The target was a bacterial macro domain-containing protein.

Target sequence: MFHIGRARVRILMGDVSEQDTDAIAIAANDRLWMSGTIANAVKQKAGEDVETLAMKQGPAPIGSVVVTDGGGLSAKFLMHVVIMGQDIKTSYDNIKEGVISLVRKSDELGLASISMPALGTDVAKFPAHEAAKSIIDGIIDSLLDAENIREIRIVLRNEGIYKTFVQEFERQFSR

Starting minibinder sequence: GPDKILPVKLGGDNFEAKVFKDKILVFLVNEKGDLTLVAFVYLDPDKTFTDQELIDKAKAEIKRVAGTVQPVIDLQ

Predicted structure:
């Protein structure tokens, strides 16, 4: 567990679609159609209409966040973090900007807690160690200014990716 | 890991500045040695800084953020 200002960041083994934080985040493309294992698990729990509702708010710029109601999720909101275009490619910068937007939008909504997966590693196949660096850098850049957020969960199903995220946080935070 | 770890004392509180090529992460250190990130400073990765310059940059940012409502920093 890592402390950033008044908030904490937790790295967990689990399924992001099952989290009971105020919001759950997923990686999205700029037209908001949903694909990949993580997005499909979230869609199955949130309800089939979630994709249609997200797409009505598109197209959206890379680096922005689109918000839909959580529906059947335990979370109140689903945050669609736009990190790729129609070429389904992302980058350190796109993921970092997306994370900054996620944190800021969630704080603007008055949310206390967010869960996110390893954004970019599913559909876009971005390398896990680069995703970890980008996501953690984005959290650091945005969470210190947050007024309402008290918890971020990074929820990972793969033990290798889990260890990668722990190692990157320890690289920056440990004595 | 960081390129350097520099102790910083300000206002009766102990901080650690963890220096990377492109940034300083500034941690508040409590009596048990627990770290809380409280500030950061961007660095030009193409420049070299002395330890004192890095400490001064960290102190300036701590002072700037302490002027806001932050319960983990109490400067005298």
């Amino acid at each position: 567990m890592f402390h950033i200002g008044r908030a904490r960041v937790r790295i967990l083994m689990g399924d992001v679609s099952e989290q009971d934080t105020d919001a759950i985040a997923i990686a999205a493309n700029d037209r908001l159609w949903m694909s990949g294992t993580i997005a499909n698990a979230v869609k199955q729990k949130a309800g089939e209409d979630v994709e249609t509702l997200a797409m009505k708010q598109g197209p959206a710029p890379i680096g922005s966040v689109v918000v839909t109601d959580g529906g059947g999720l335990s979370a109140k909101f689903l945050m669609h973090v736009v990190i790729m275009g129609q070429d389904i490619k992302t980058s350190y910068d796109n993921i970092k900007e997306g994370v900054i937007s996620l944190v800021r939008k969630s704080d603007e909504l008055g949310l206390a807690s967010i869960s996110m997966p390893a954004l970019g590693t599913d559909v876009a196949k971005f390398p896990a160690h680069e995703a970890a660096k980008s996501i953690i850098d984005g959290i650091i850049d945005s969470l210190l200014d947050a007024e309402n957020i008290r918890e971020i969960r990074i929820v990972l199903r793969n033990e290798g990716i889990y260890k990668t995220f722990v190692q990157e946080f320890e690289r920056q935070f440990s004595r | 890991g960081p390129d350097k770890i520099l102790p910083v004392k300000l206002g009766g509180d102990n901080f650690e500045a963890k220096v990377f090529k492109d940034k300083i992460l500034v941690f508040l250190v409590n009596e048990k040695g627990d770290l809380t990130l409280v500030a950061f400073v961007y660095l030009d990765p193409d420049k070299t800084f002395t330890d004192q310059e890095l400490i001064d940059k960290a102190k300036a940012e701590i002072k700037r953020v302490a002027g806001t409502v932050q319960p983990v920093i109490d400067l005298q």

All structures and outcomes here were predicted computationally, and none has been tested by experiment.

## Mutant 1: F20Y and G33Q

The affinity of the F20Y and G33Q mutant was estimated to be close to that of the starting design. On binder strand 2, F20 had rested against target Q172, which the tyrosine only grazed. On strand 4, the new Q33 reached target R175, and binder L35 met target F173 and S174. Binder K23 and Y42 lost their hydrogen bonds to target Q172 and D141, and binder F40 left target L144. Gains and losses may have cancelled, and the starting design remained the current lead.

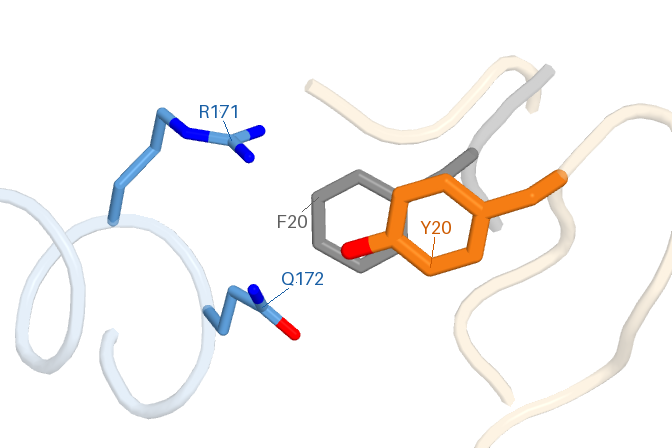
F20Y near target R171 and Q172, with the old side chain gray, the new one orange and target residues blue. Dashes in these pictures mark polar contacts in a single prediction; the text goes by what most predictions agree on, which may be fewer bonds.

## Mutant 2: E16Q and K23Y

E16Q with K23Y was predicted to leave the binder far less able to bind the target. Binder E16, on strand 2, had formed a salt bridge with target R175. Binder K23, on strand 3, had paired with target D137 and hydrogen-bonded to Q172. The mutant could not be placed reliably on the target, plausibly because charge pairing was lost, though neither change was tested alone.

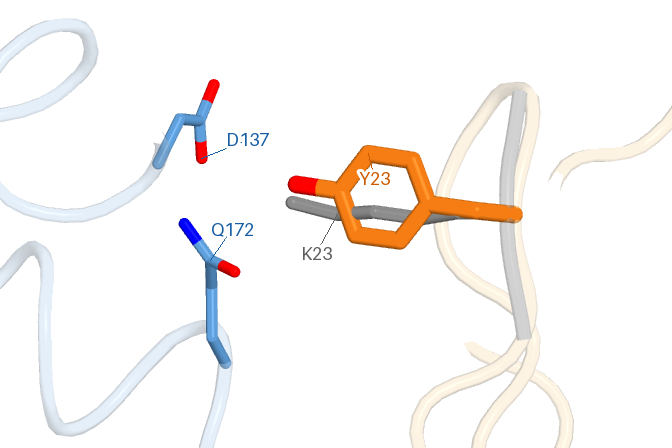
K23Y overlaid on the earlier design's pose, with target D137 and Q172.

## Mutant 3: L37E

Carrying L37E, the binder was expected to attach far less firmly than the current lead. L37, on strand 4, had made backbone hydrogen bonds with target H3 and G5 while its side chain sat among target I4, I140, L144 and F173. With glutamate, no dependable binding arrangement emerged. The likely cause was the cost of burying a charge in this hydrophobic patch.

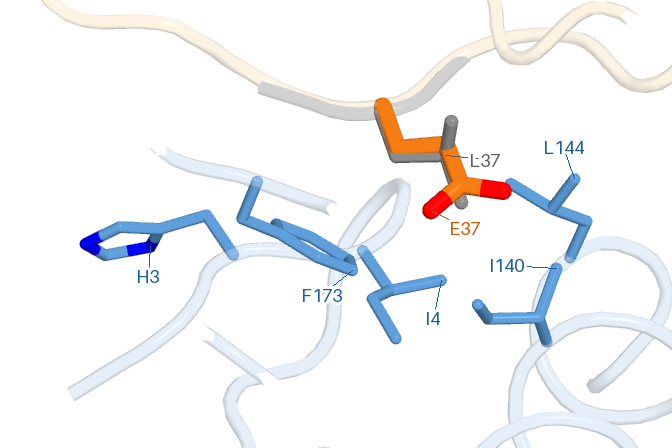
L37E overlaid on the earlier design's pose, with target H3, I4, I140, L144 and F173.

## Mutant 4: L25Y and L37I

With L25Y and L37I, modelled target engagement was greatly reduced relative to the current lead. Binder L25, on strand 3, had lain against target I140 and Q172, sharing I140 with binder L37. The mutant's position on the target was uncertain. Tyrosine may have been too bulky, or the beta-branched isoleucine may have fitted the patch poorly, but the two effects could not be separated.

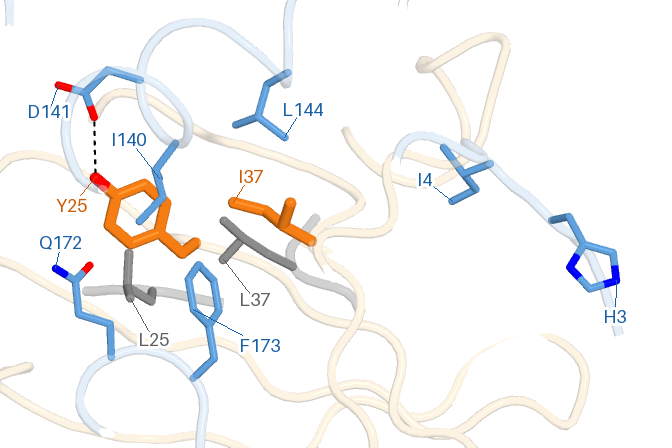
L37I and L25Y with target H3, I4, I140, D141, L144, Q172 and F173.

## Mutant 5: P71K

Adding P71K was predicted to make binding much tighter. P71, in the binder's helix, had touched target R6. Lysine kept that contact despite bringing two positive charges together, and binder L75 now reached R6 too. Since like charges repel, the benefit may instead have come from removing a proline that constrained the helix. This mutant became the current lead.

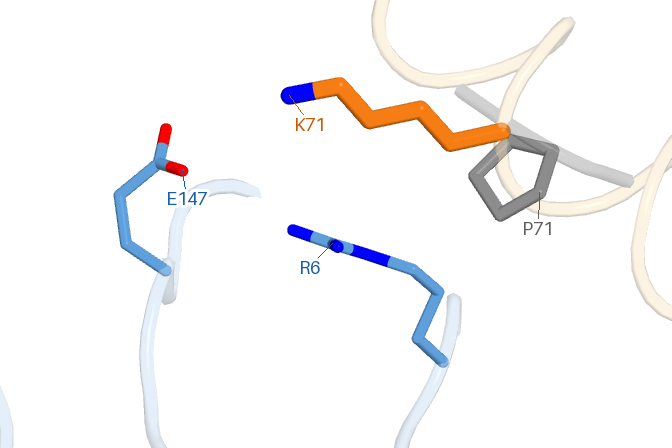
P71K with target R6 and E147.

## Mutant 6: K18Q and K23L

For K18Q with K23L, the computed result was a large decrease in binding. Binder K18, on strand 2, had hydrogen-bonded to the backbone of target F173 and S174, while binder K23 had held target D137 and Q172. No trustworthy complex was obtained. Both pairs that removed the charge at position 23 had now fared badly, which suggested, without isolating it, that the D137 salt bridge mattered.

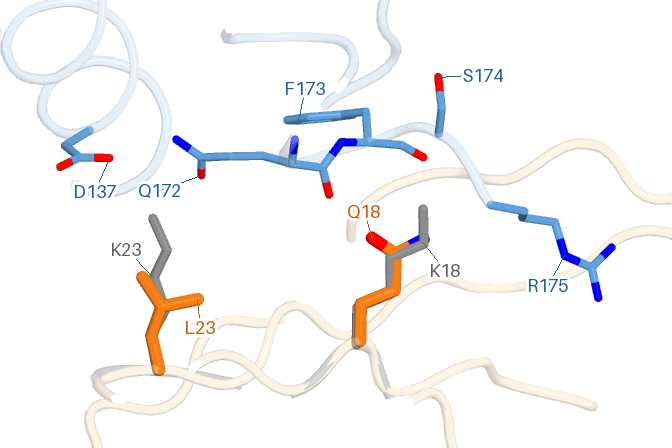
K18Q and K23L overlaid on the earlier design's pose, with target D137, Q172, F173, S174 and R175.

## Mutant 7: D13N and F40V

The affinity of the D13N and F40V mutant was estimated to be higher than that of the current lead. Binder position 13, on strand 2, had no persistent target contact in either form. On strand 4, F40 had covered target I140, D141 and L144, whereas valine touched only the two hydrophobic residues. Binder Y42 lost a hydrogen bond to target K96. A smaller side chain may have eased crowding near D141, although D13N could also have contributed. Both changes were carried forward.

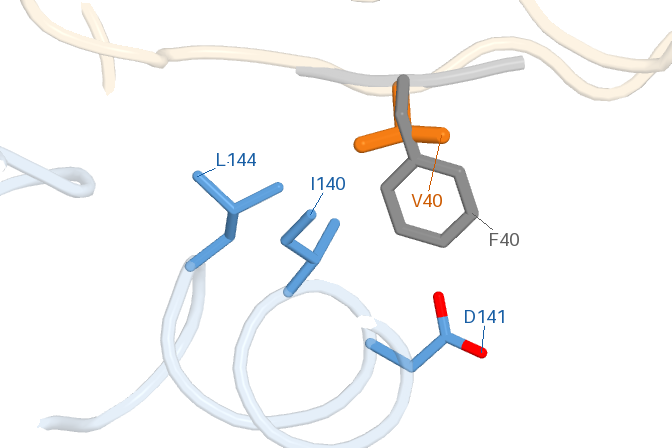
F40V with target I140, D141 and L144.

## Mutant 8: K18H

K18H was predicted to leave the binder better able to bind the target. Lysine's hydrogen bonds to the backbone of target F173 and S174 gave way to histidine lying against target R175. A mostly neutral ring may be a better neighbour for arginine than another positive charge. K18H joined the current lead.

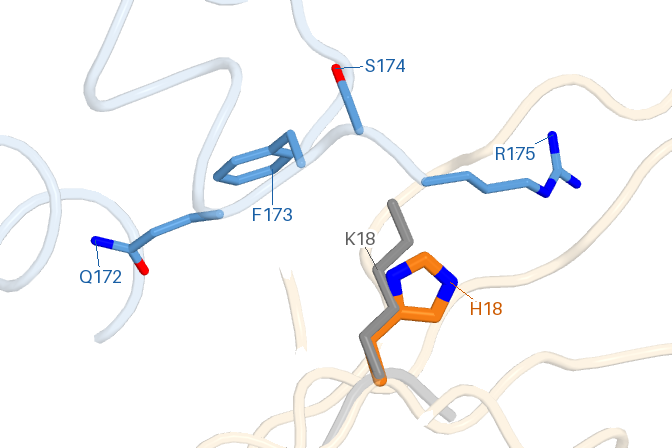
K18H with target Q172, F173, S174 and R175.

## Mutant 9: L75D

Carrying L75D, the binder was expected to attach about as firmly as the current lead. In the binder's helix, leucine's packing against target R6 was exchanged for a salt bridge with the same residue. An exposed ion pair competes with water, so it may have been worth no more than the packing it replaced. L75 was retained.

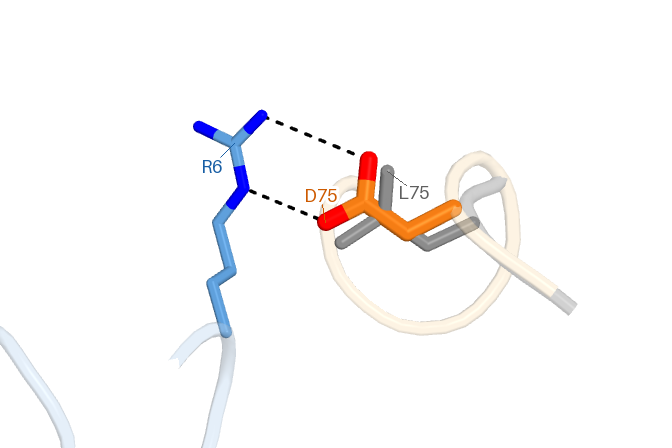
L75D with target R6.

## Mutant 10: G33E

With G33E, modelled target engagement was comparable to that of the current lead. The backbone of binder G33 had by now formed a hydrogen bond to target R175. Glutamate preserved it and added a salt bridge. R175 already had an acidic partner in binder E16, which may explain why another added little. The change was not kept.

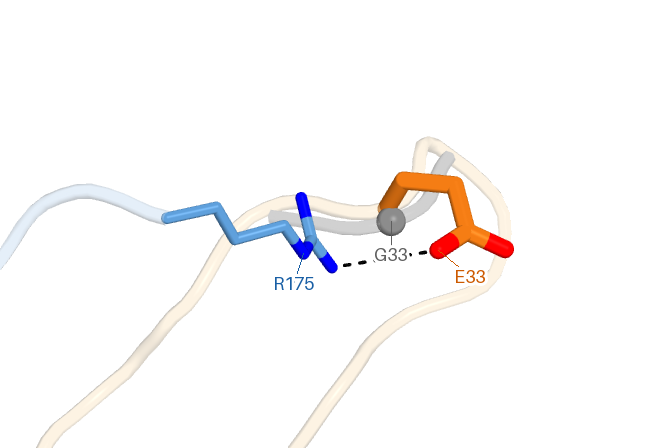
G33E with target R175.

## Mutant 11: I5V

Adding I5V was predicted to make little difference to binding. I5, on binder strand 1, had touched target R175, while the shorter valine made no lasting contact with the target. That contact therefore appeared to be peripheral, and the current lead stood.

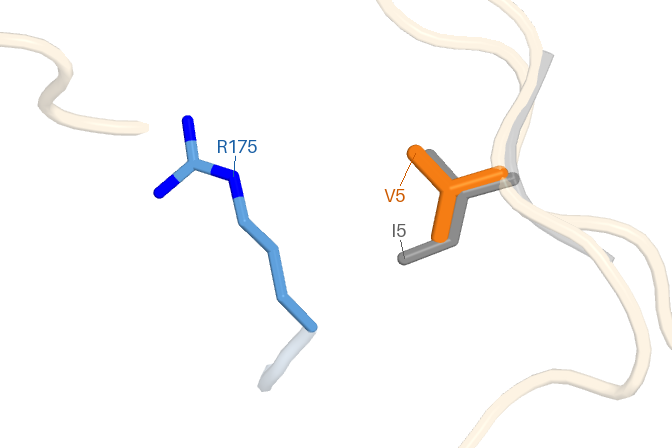
I5V with target R175.

## Mutant 12: K23R and Y42K

For K23R with Y42K, computed binding was essentially unchanged. Arginine kept the salt bridge to target D137 and the hydrogen bond to Q172, consistent with either positive side chain serving there. On strand 4, Y42 had packed against and hydrogen-bonded to target D141, but lysine found no stable partner. Binder V40 lost its contact with target I140, and binder K71 lost a salt bridge that it made with target E147 in the current lead. Neither change was adopted.

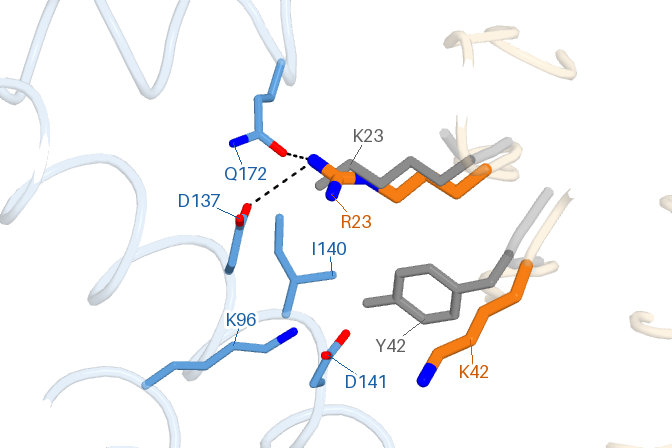
K23R and Y42K with target K96, D137, I140, D141 and Q172.

## Mutant 13: Y42N

The Y42N mutant's affinity was estimated to be close to that of the current lead. The shorter asparagine gave up tyrosine's contacts with target D141, and again binder V40 parted from target I140 and binder K71 lost its pairing with target E147. These interactions seemed dispensable in this background. Y42 stayed.

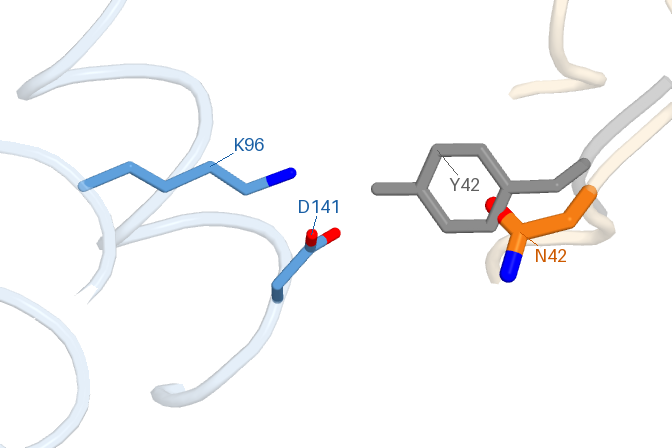
Y42N with target K96 and D141.

## Mutant 14: G33D

G33D was predicted to leave the binder about as able to bind as the current lead. Like glutamate, aspartate kept the backbone hydrogen bond to target R175 and added a salt bridge to it. With both acids giving the same result, side-chain length seemed unlikely to be the limitation. Glycine was retained.

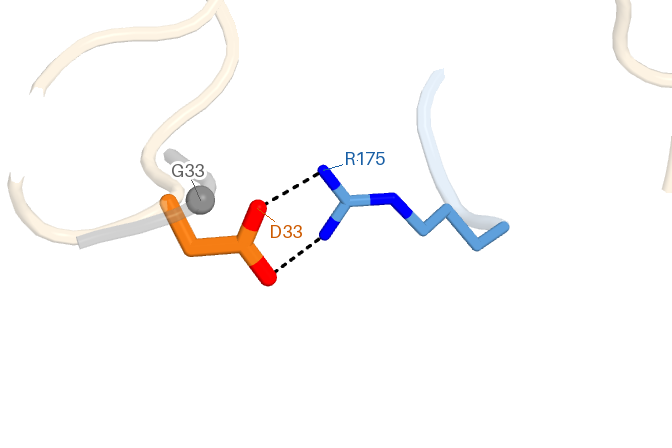
G33D with target R175.

## Mutant 15: F27H

Carrying F27H, the binder was expected to attach with about equal firmness. F27, on strand 3, had leaned on target F173, which histidine scarcely reached. Binder L37 also lost F173, but binder L25 picked it up, and binder G1 gained a backbone hydrogen bond with target R171. This rearrangement may have compensated for the smaller, more polar ring. The current lead was unchanged.

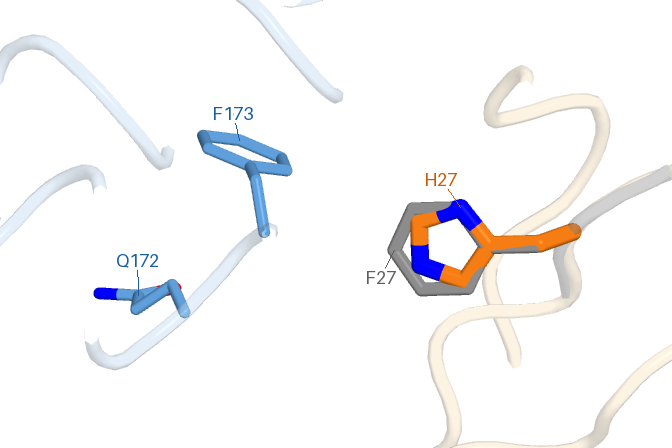
F27H with target Q172 and F173.

## Mutant 16: E61R

With E61R, modelled target engagement stayed comparable to that of the current lead. Neither residue at this position in the binder's helix made sustained contact with the target, which probably explained why even a charge reversal mattered little. It was not carried forward.

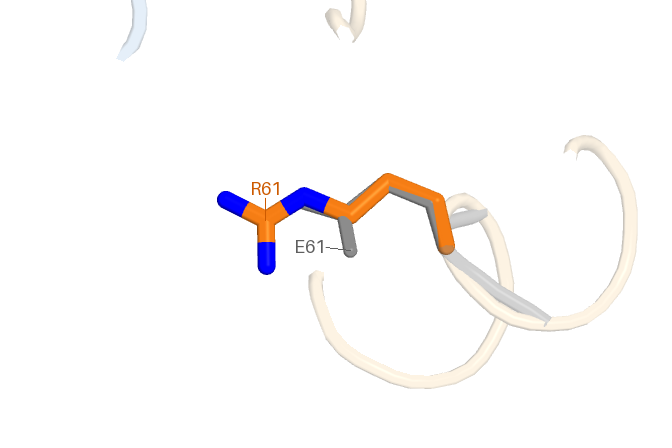
E61R, with no target residue near enough to be drawn.

## Mutant 17: E16L

Adding E16L was predicted to leave binding much the same. Leucine replaced the salt bridge to target R175 with packing against that residue. Binder H18 shifted from R175 to target F173 and S174 and hydrogen-bonded to the backbone of Q172. Binder V40 lost target I140, and binder K71 its salt bridge to target E147. The change was not kept, but its tolerance pointed further toward K23Y as the main problem in mutant 2, albeit in a different background.

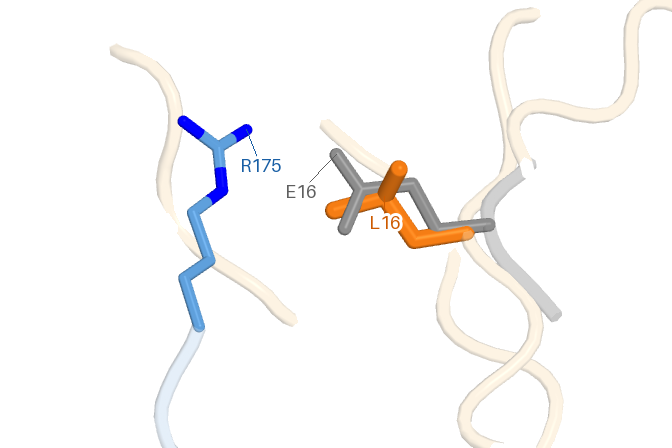
E16L with target R175.

## Mutant 18: V72Q

For V72Q, the computed result was a decrease in binding. V72, in the binder's helix, had sat against target G5. Glutamine touched both G5 and R6, but binder K71 and L75 lost their packing against R6, and K71 its salt bridge to target E147. The longer, polar side chain may have displaced its neighbours from the target loop. Valine was retained.

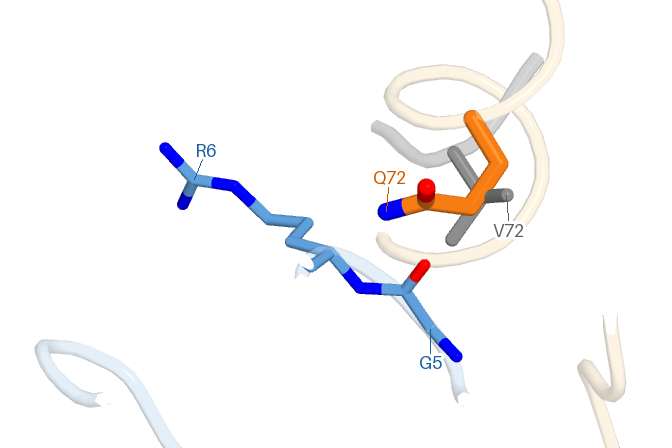
V72Q with target G5 and R6.

## The best design

The best design was mutant 8, which carried D13N, K18H, F40V and P71K. It was predicted to bind far better than the starting design, with a confidently modelled interface.

Final sequence: GPDKILPVKLGGNNFEAHVFKDKILVFLVNEKGDLTLVAVVYLDPDKTFTDQELIDKAKAEIKRVAGTVQKVIDLQ

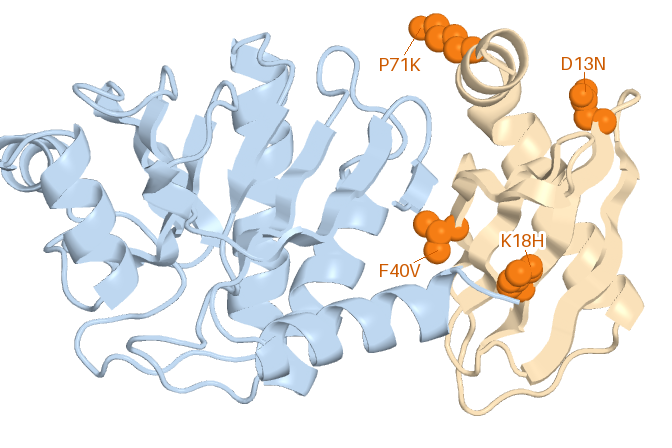
The whole final complex, with the target pale blue, the binder pale orange and side chains that differ from the start as orange spheres.

## What the predictions favored

The predictions favored a binder strand paired with the backbone of target H3 and G5, with leucine at binder position 37 filling the patch formed by target I4, I140, L144 and F173. They also appeared to favor lysine or arginine at binder position 23, facing target D137 and Q172. In the binder's helix, lysine was much preferred to proline at 71, and compact valine to glutamine at 72. Histidine was preferred to lysine at binder position 18, beside target R175, and a small hydrophobic valine at 40 was favored in combination with D13N.

The changes to avoid were an acid at binder position 37, a longer polar side chain at 72, L25Y together with L37I, and probably loss of the positive charge at 23. Binder positions 5, 16, 27, 42 and 61 tolerated the changes tried, and extra salt bridges from positions 33 and 75 to target R175 and R6 brought no predicted gain.